Researcher: The target is a DUF7352 domain-containing protein from Amycolatopsis. Its site combines strand residues with neighbouring loops, and the starting design is a 93-residue minibinder.

Target: MTTIWKYPLEIADRQTLRMPAGARLLTAQLQHGHLTLWAEVDPAAEPEDRTIAIVGTGNPMPVGAAEYLATAQAWVGHLVWHVFEVFS

Starting binder: SEEEEEKEAALERAFDRVWDKFQDRFKEIQEEYRGSRLYSIKIQGLASDFGLAVREEFLAKENVSEEEYERLFAKVTDEFAERRGLKFAGEQQ

Predicted structure:
Amino acid sequence: MTTIWKYPLEIADRQTLRMPAGARLLTAQLQHGHLTLWAEVDPAAEPEDRTIAIVGTGNPMPVGAAEYLATAQAWVGHLVWHVFEVFS
Amino acid sequence: SEEEEEKEAALERAFDRVWDKFQDRFKEIQEEYRGSRLYSIKIQGLASDFGLAVREEFLAKENVSEEEYERLFAKVTDEFAERRGLKFAGEQQ
């Protein structure tokens, strides 16, 4: 049985989230001003590490294979973050 | 309106109080990460923390909808940034 969990993100070029294995990343956006990621998870699955990268507009892409997840805007559009999952 | 102007003034005071706490942290990042690949993301992270602190400071005393808060924040932010010379390195303007 799957459900949806949320994970606050730090504003960092890389970070590791521990989630149930096989989680399906849905989106990321600001919730009450804090960048947050939502995922469909099976709470019974064993945890695994997932790597998230945040790239500001105009900054270099992460090294390695990456999948785009979402773009979020903060500070009335002055801060724009592109969120990716990074694979080894 | 007078009520909206009063809320704007309250938000301006929150900006000023929180800026007093964050000003040195911005300078520290500028010194520590000068020329670093991480400069932009570190400044953006601190700016995000600053904005969240302002939100907390203001909402402790005022009851407004999220939509009204965002509108007030937008208006006050432009004026505050101009007065204080606040800039976000690495952002497109």
């Amino acid at each position: 049985m799957t459900t949806i969990w949320k994970y606050p993100l730090e504003i960092a070029d890389r970070q590791t989230l521990r989630m149930p294995a096989g989680a399906r990343l849905l989106t990321a956006q600001l919730q009450h001003g804090h960048l947050t990621l939502w995922a469909e998870v099976d709470p019974a699955a064993e945890p695994e590490d997932r790597t998230i990268a945040i790239v500001g507009t105009g900054n270099p892409m992460p090294v390695g294979a990456a999948e785009y997840l979402a773009t979020a805007q903060a500070w009335v559009g002055h801060l724009v973050w592109h969120v990716f999952e990074v694979f080894s | 309106s007078e009520e909206e102007e009063e809320k704007e003034a309250a938000l301006e005071r929150a900006f000023d109080r929180v800026w007093d706490k964050f000003q040195d942290r911005f300078k520290e990042i500028q010194e520590e990460y000068r020329g670093s690949r991480l400069y932009s993301i570190k400044i953006q992270g601190l700016a995000s923390d600053f904005g969240l602190a302002v939100r907390e400071e203001f909402l402790a005393k005022e009851n407004v909808s999220e939509e009204e808060y965002e509108r007030l924040f937008a208006k006050v932010t432009d004026e505050f940034a101009e007065r204080r010379g606040l800039k976000f390195a690495g952002e497109q303007q």

Modeller: The structures and binding effects here are plausible, but all are computed, not measured.

Researcher: Take threonine 77 to valine, in the binder's third helix, against target Trp75. Is this variant predicted to hold the target more tightly?

Modeller: Seemingly yes, by a wide margin, and it becomes the baseline. Valine keeps that contact, and binder Gln44 gains a hydrogen bond to the target's Val80 backbone. Exchanging a hydroxyl for a methyl probably suits the largely nonpolar tryptophan ring.

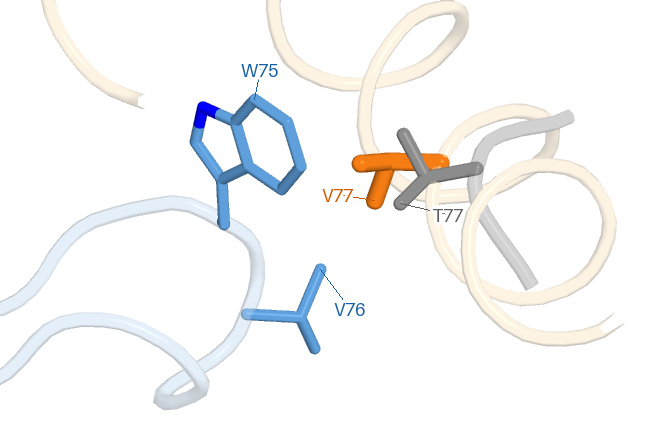
Threonine 77 to valine near target Trp75 and Val76, with the old side chain gray, the new orange and the target blue. These views use one predicted model apiece and draw its polar contacts as dashes; the text counts only contacts that most of the models share.

Researcher: Would you keep or drop arginine 55 to histidine with phenylalanine 73 to tyrosine? The originals, in the second and third helices, touch target His32 and Trp75 respectively.

Modeller: Drop it; predicted binding suffers badly. No reliable pose emerges, so contacts cannot explain the loss, and neither replacement can be singled out.

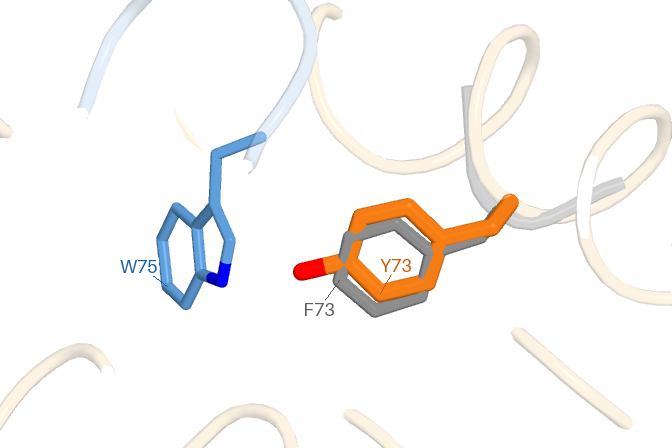
Phenylalanine 73 to tyrosine beside target Trp75, overlaid on the earlier pose.

Researcher: Is leucine 52 to proline deleterious? That second-helix leucine rests on target Gly33.

Modeller: Yes, severely so in the prediction. Proline makes no lasting contact, and binder Arg55 and Glu66 lose target His32. Lacking a backbone amide hydrogen, proline probably disturbs the helix.

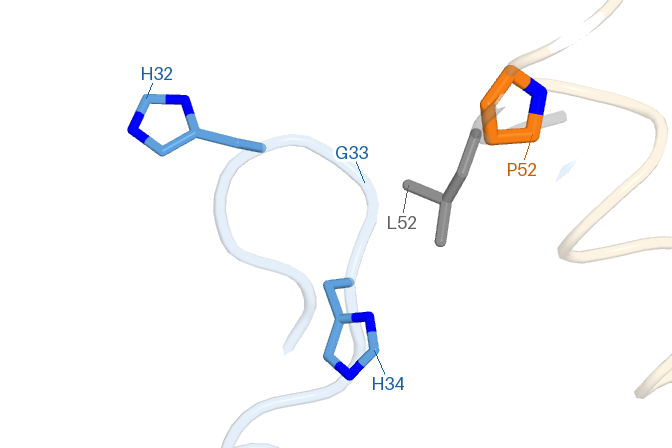
Leucine 52 to proline near target His32, Gly33 and His34.

Researcher: Consider two loop replacements, arginine 34 to glycine and phenylalanine 88 to leucine. The arginine has no stable contact; the phenylalanine meets target Trp75, His78 and Leu79. Tighter or looser than the baseline?

Modeller: Looser, as modelled. Glycine also stays clear of the target, and leucine loses His78, though binder Glu91 picks it up. The missing ring could be responsible, but so could a floppier loop at 34.

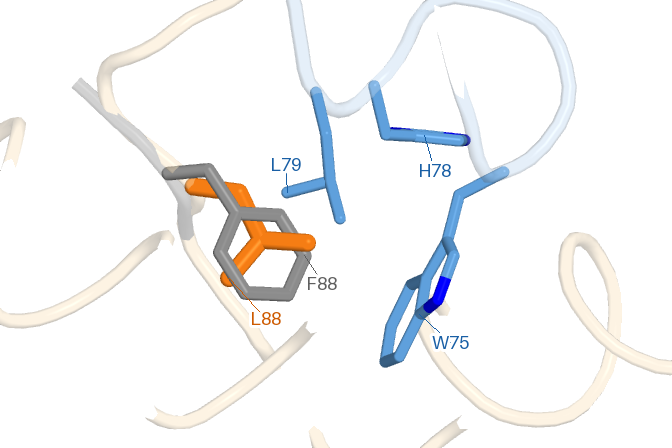
Phenylalanine 88 to leucine near target Trp75, His78 and Leu79.

Researcher: Does binding survive isoleucine 41 to methionine with glutamine 92 to asparagine? The second-helix isoleucine covers target Ile11, Ala12, Asp13 and Ile54; the loop glutamine touches nothing consistently.

Modeller: Yes, it is predicted to stay about intact, and the baseline stands. Methionine trades Asp13 for target Val55, while asparagine remains unengaged. This mostly greasy patch apparently accepts another hydrophobic shape.

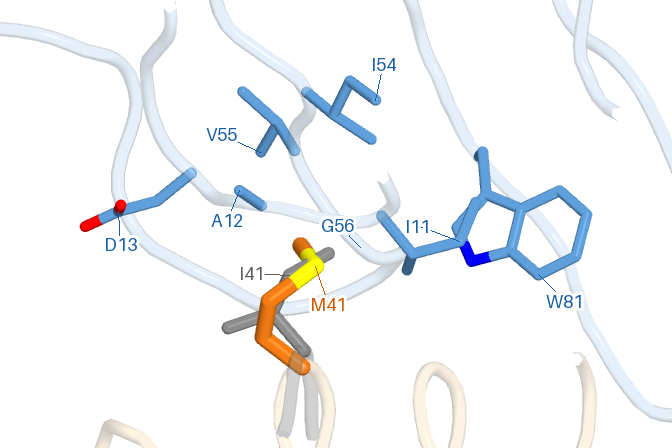
Isoleucine 41 to methionine near target Ile11, Ala12, Ile54 and Val55.

Researcher: Which direction does binding move with phenylalanine 73 to lysine, where the ring lies against target Trp75?

Modeller: Sharply downward, by prediction. Lysine leaves Trp75 and only grazes target Val76. A flexible, charged chain is probably a poor substitute for ring-against-ring packing.

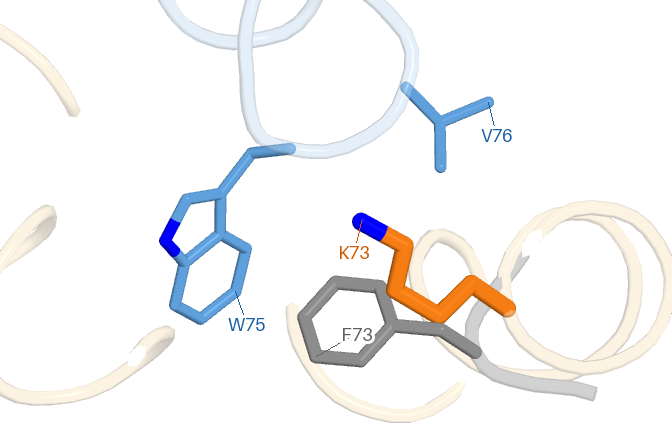
Phenylalanine 73 to lysine near target Trp75 and Val76.

Researcher: Second-helix Gln44 touches target Leu79 and Trp81, hydrogen bonding to Trp81 and the Val80 backbone. Does glutamine 44 to lysine tighten the hold?

Modeller: Seemingly not; the modelled grip loosens greatly. Only the Leu79 contact remains. Lysine cannot accept hydrogen bonds, and likely puts an unpartnered charge among nonpolar side chains.

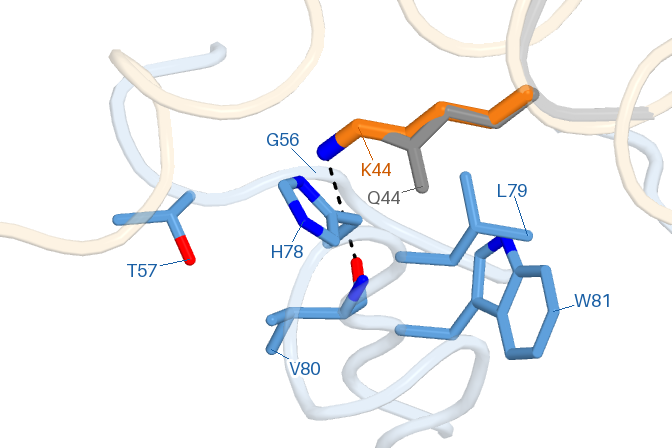
Glutamine 44 to lysine near target Leu79, Val80 and Trp81.

Researcher: Would you keep isoleucine 41 to glutamate, on the target patch around Ile11, Asp13 and Ile54?

Modeller: Drop it; computed binding suffers heavily, with no trustworthy pose. Unlike methionine, glutamate would presumably bury a charge, and Asp13 may repel it.

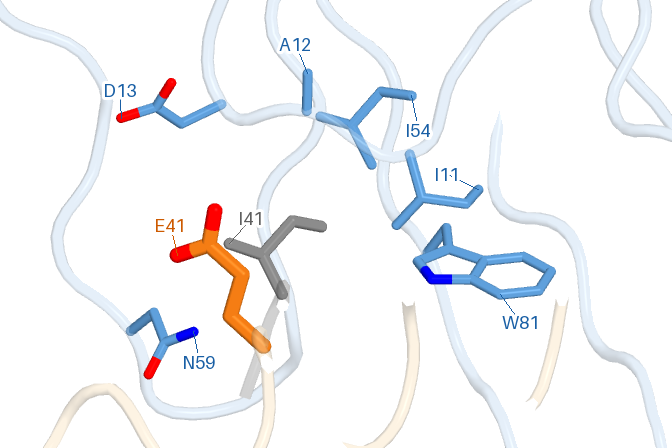
Isoleucine 41 to glutamate near target Ile11, Ala12, Asp13 and Ile54.

Researcher: Is leucine 52 to tyrosine, opposite target Gly33, deleterious?

Modeller: Yes, it is predicted to be. Tyrosine meets target His34 instead, and binder Arg55 loses target His32. The ring may be too bulky to nestle against glycine.

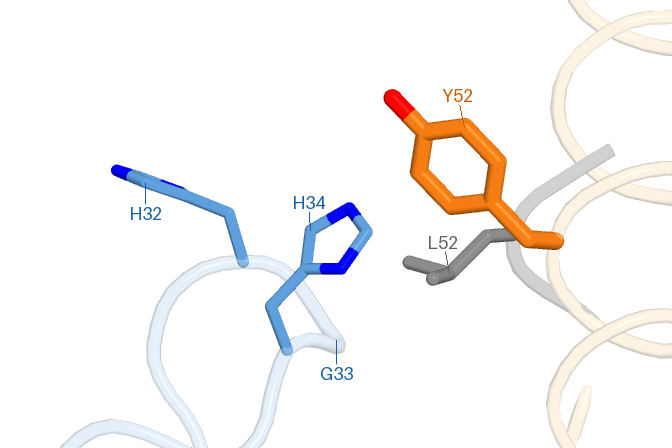
Leucine 52 to tyrosine near target His32, Gly33 and His34.

Researcher: Binder Phe88 spans target Trp75, His78 and Leu79. Is phenylalanine 88 to threonine tighter or looser?

Modeller: Looser, in the prediction. Threonine reaches only His78, probably being too short to cover the hydrophobic neighbours.

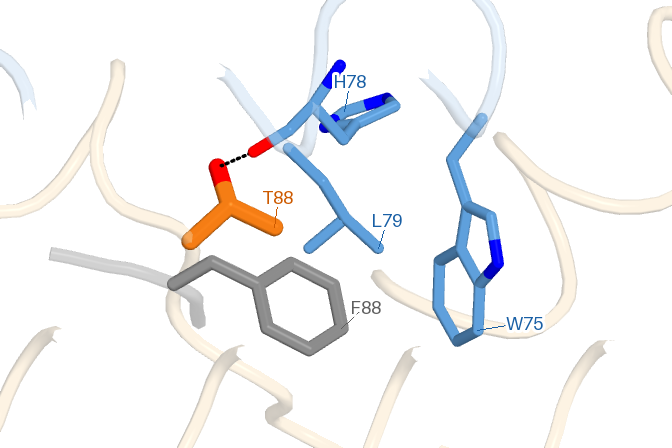
Phenylalanine 88 to threonine near target Trp75, His78 and Leu79.

Researcher: Does binding survive alanine 47 to methionine with alanine 74 to valine? Second-helix Ala47 contacts target Trp75 and Leu79; third-helix Ala74 brushes target Val76.

Modeller: No, it is expected to weaken greatly. Methionine keeps both partners and valine settles against Val76, so the contacts don't explain it. Crowding at either position is possible.

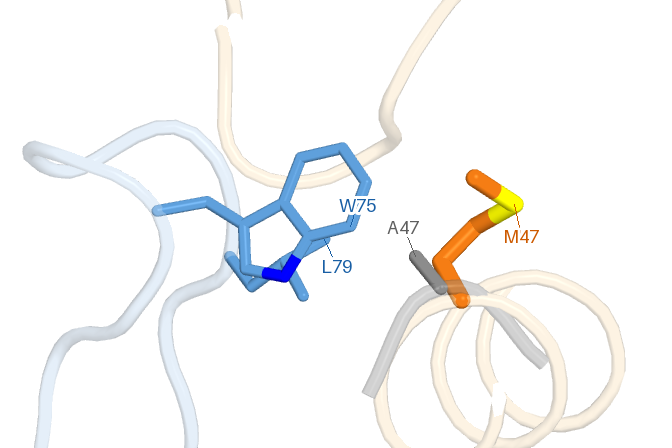
Alanine 47 to methionine near target Trp75 and Leu79.

Researcher: Which way does binding move with glutamine 44 to leucine plus phenylalanine 73 to proline? The glutamine hydrogen bonds to target Val80 and Trp81, and the ring meets target Trp75.

Modeller: Far downward, as computed. Leucine forms no hydrogen bonds and merely skims its neighbours, while proline loses Trp75 and may kink the third helix. Either could be responsible.

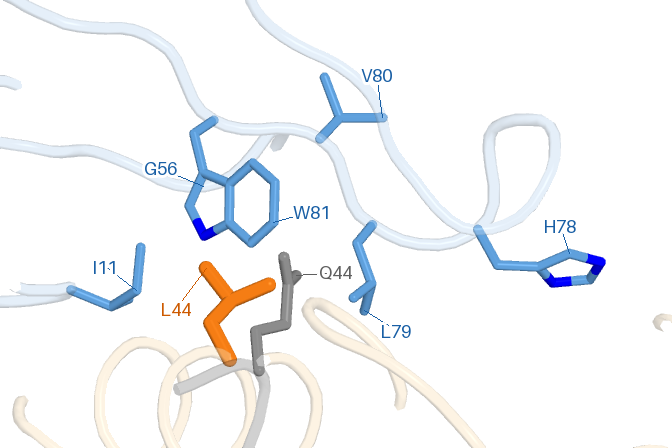
Glutamine 44 to leucine near target Leu79, Val80 and Trp81.

Researcher: Does alanine 47 to asparagine, against target Trp75 and Leu79, give a firmer hold?

Modeller: Seemingly not; the predicted grip loosens. Asparagine keeps only Trp75, and binder Ile41 and Gln44 lose contacts too. A larger, polar group probably unsettles the helix on this nonpolar surface.

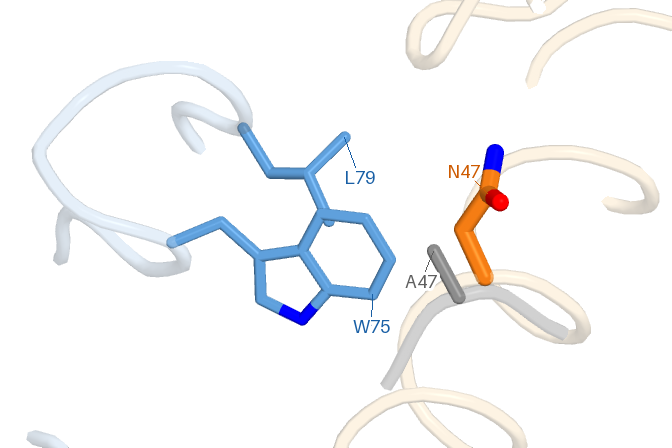
Alanine 47 to asparagine near target Trp75 and Leu79.

Researcher: Keep or drop leucine 52 to isoleucine with valine 77 to isoleucine? The originals touch target Gly33 and Trp75 respectively.

Modeller: Drop it; modelled binding suffers. Both contacts persist and Ile52 adds target His34, but hydrogen bonds to target Val80 and His32 disappear. Either shape change might shift the helices.

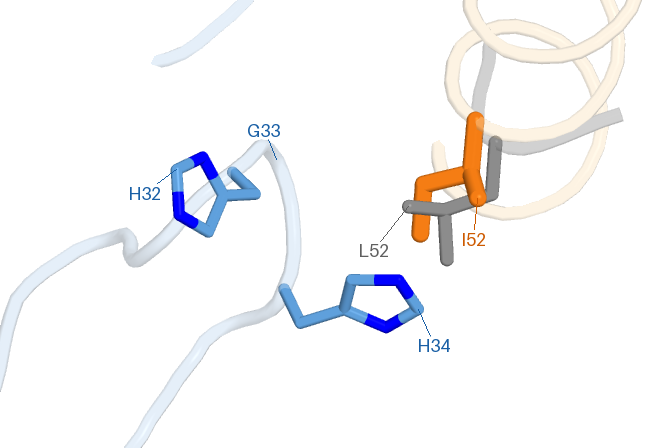
Leucine 52 to isoleucine near target His32, Gly33 and His34.

Researcher: Is leucine 52 to valine, again facing target Gly33, deleterious?

Modeller: Yes, according to the prediction. Valine hardly reaches Gly33 or target His34, suggesting that hydrophobicity is insufficient without leucine's length and shape.

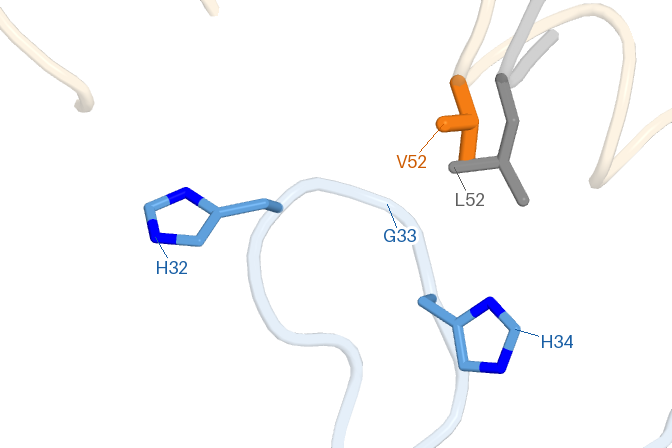
Leucine 52 to valine near target His32, Gly33 and His34.

Researcher: Take glutamine 44 to serine with phenylalanine 88 to tyrosine. The glutamine engages target Leu79, Val80 and Trp81; the phenylalanine, target Trp75, His78 and Leu79. Tighter or looser?

Modeller: Much tighter, by prediction, making this the baseline. Serine retains only Trp81, hydrogen bond included. Tyrosine lies against His78, with a hydrogen bond involving the backbone. Binder Ala81 gains Trp75 and His78, and binder Lys87 gains His78. The pair may let that stretch settle closer, but neither earns the credit alone.

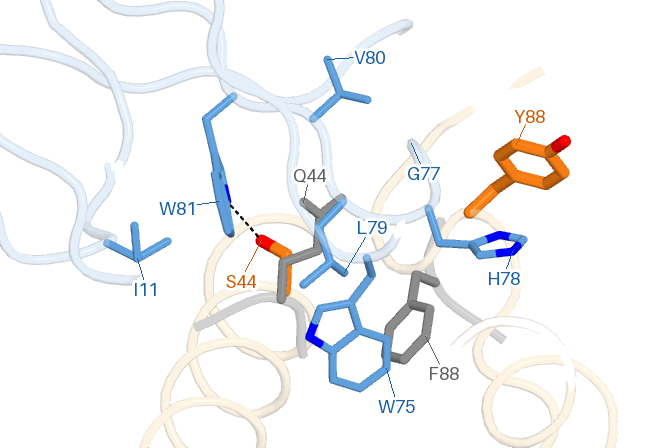
Glutamine 44 to serine and phenylalanine 88 to tyrosine near target Trp75, His78, Leu79 and Trp81.

Researcher: Does binding survive glutamate 70 to alanine with tyrosine 88 to leucine? The third-helix glutamate has no regular partner; the tyrosine holds target His78.

Modeller: No, predicted binding weakens drastically. Ala70 stays unengaged. Leucine touches target Trp75, His78 and Leu79, but the hydrogen bond goes, and binder Ala81 and Leu86 lose contacts. Tyrosine may organise this loop, though the replacement at 70 could also matter.

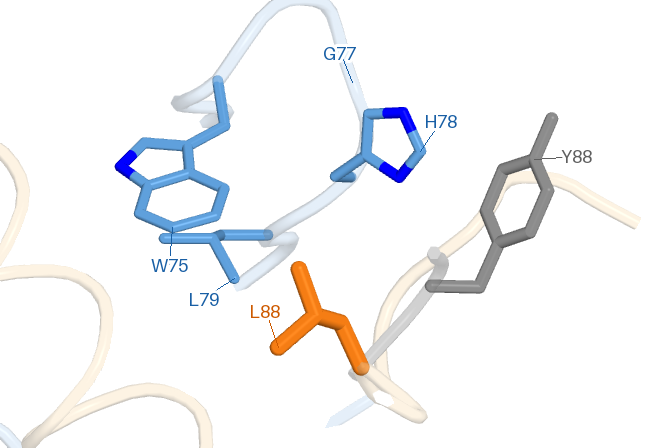
Tyrosine 88 to leucine near target Trp75, His78 and Leu79.

Researcher: Where does binding go with alanine 74 to glycine and leucine 86 to lysine? The alanine grazes target Val76, and the loop leucine lies on target Trp75.

Modeller: Steeply downward, as modelled. Glycine loses contact, lysine only brushes target His78, and binder Ala81 and Lys87 disengage. Uncovering Trp75 and loosening the helix with glycine are both plausible causes.

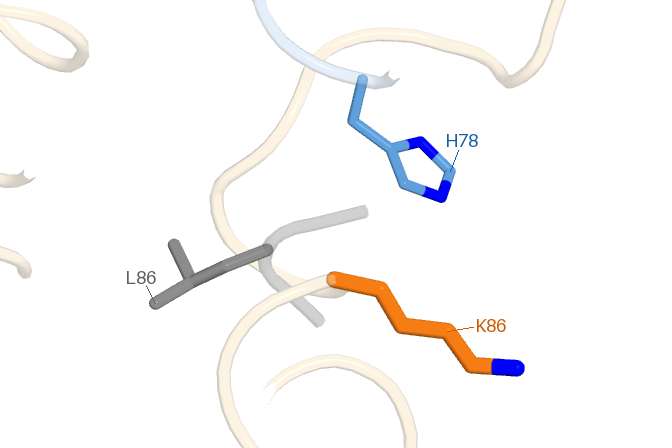
Leucine 86 to lysine near target His78, with the old binder overlaid on the new pose.

Researcher: Which design comes out best?

Modeller: The one carrying threonine 77 to valine, glutamine 44 to serine and phenylalanine 88 to tyrosine. It is predicted to bind far better than the start, with a confidently modelled interface.

Final binder: SEEEEEKEAALERAFDRVWDKFQDRFKEIQEEYRGSRLYSIKISGLASDFGLAVREEFLAKENVSEEEYERLFAKVVDEFAERRGLKYAGEQQ

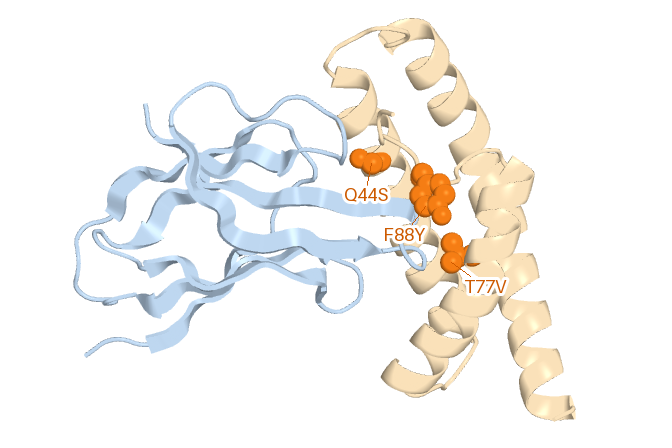
The final complex, with the target pale blue, the binder pale orange and changed side chains as orange spheres.

Researcher: What does this target want from a binder?

Modeller: The predictions favor a nonpolar enclosure for target Trp75, built from binder Phe73, Val77 and a small Ala47, supported by Phe50, Ala81 and Leu86. They favor a hydrophobic residue at binder position 41, over target Ile11 and Ile54, and leucine at 52, against target Gly33. Around target Trp81 and His78, they prefer binder Ser44 and Tyr88 together: a small hydrogen-bonding side chain and an aromatic one. They discourage glutamate at 41, lysine at 44 or 73, asparagine at 47, threonine at 88, and proline or a change of size at 52.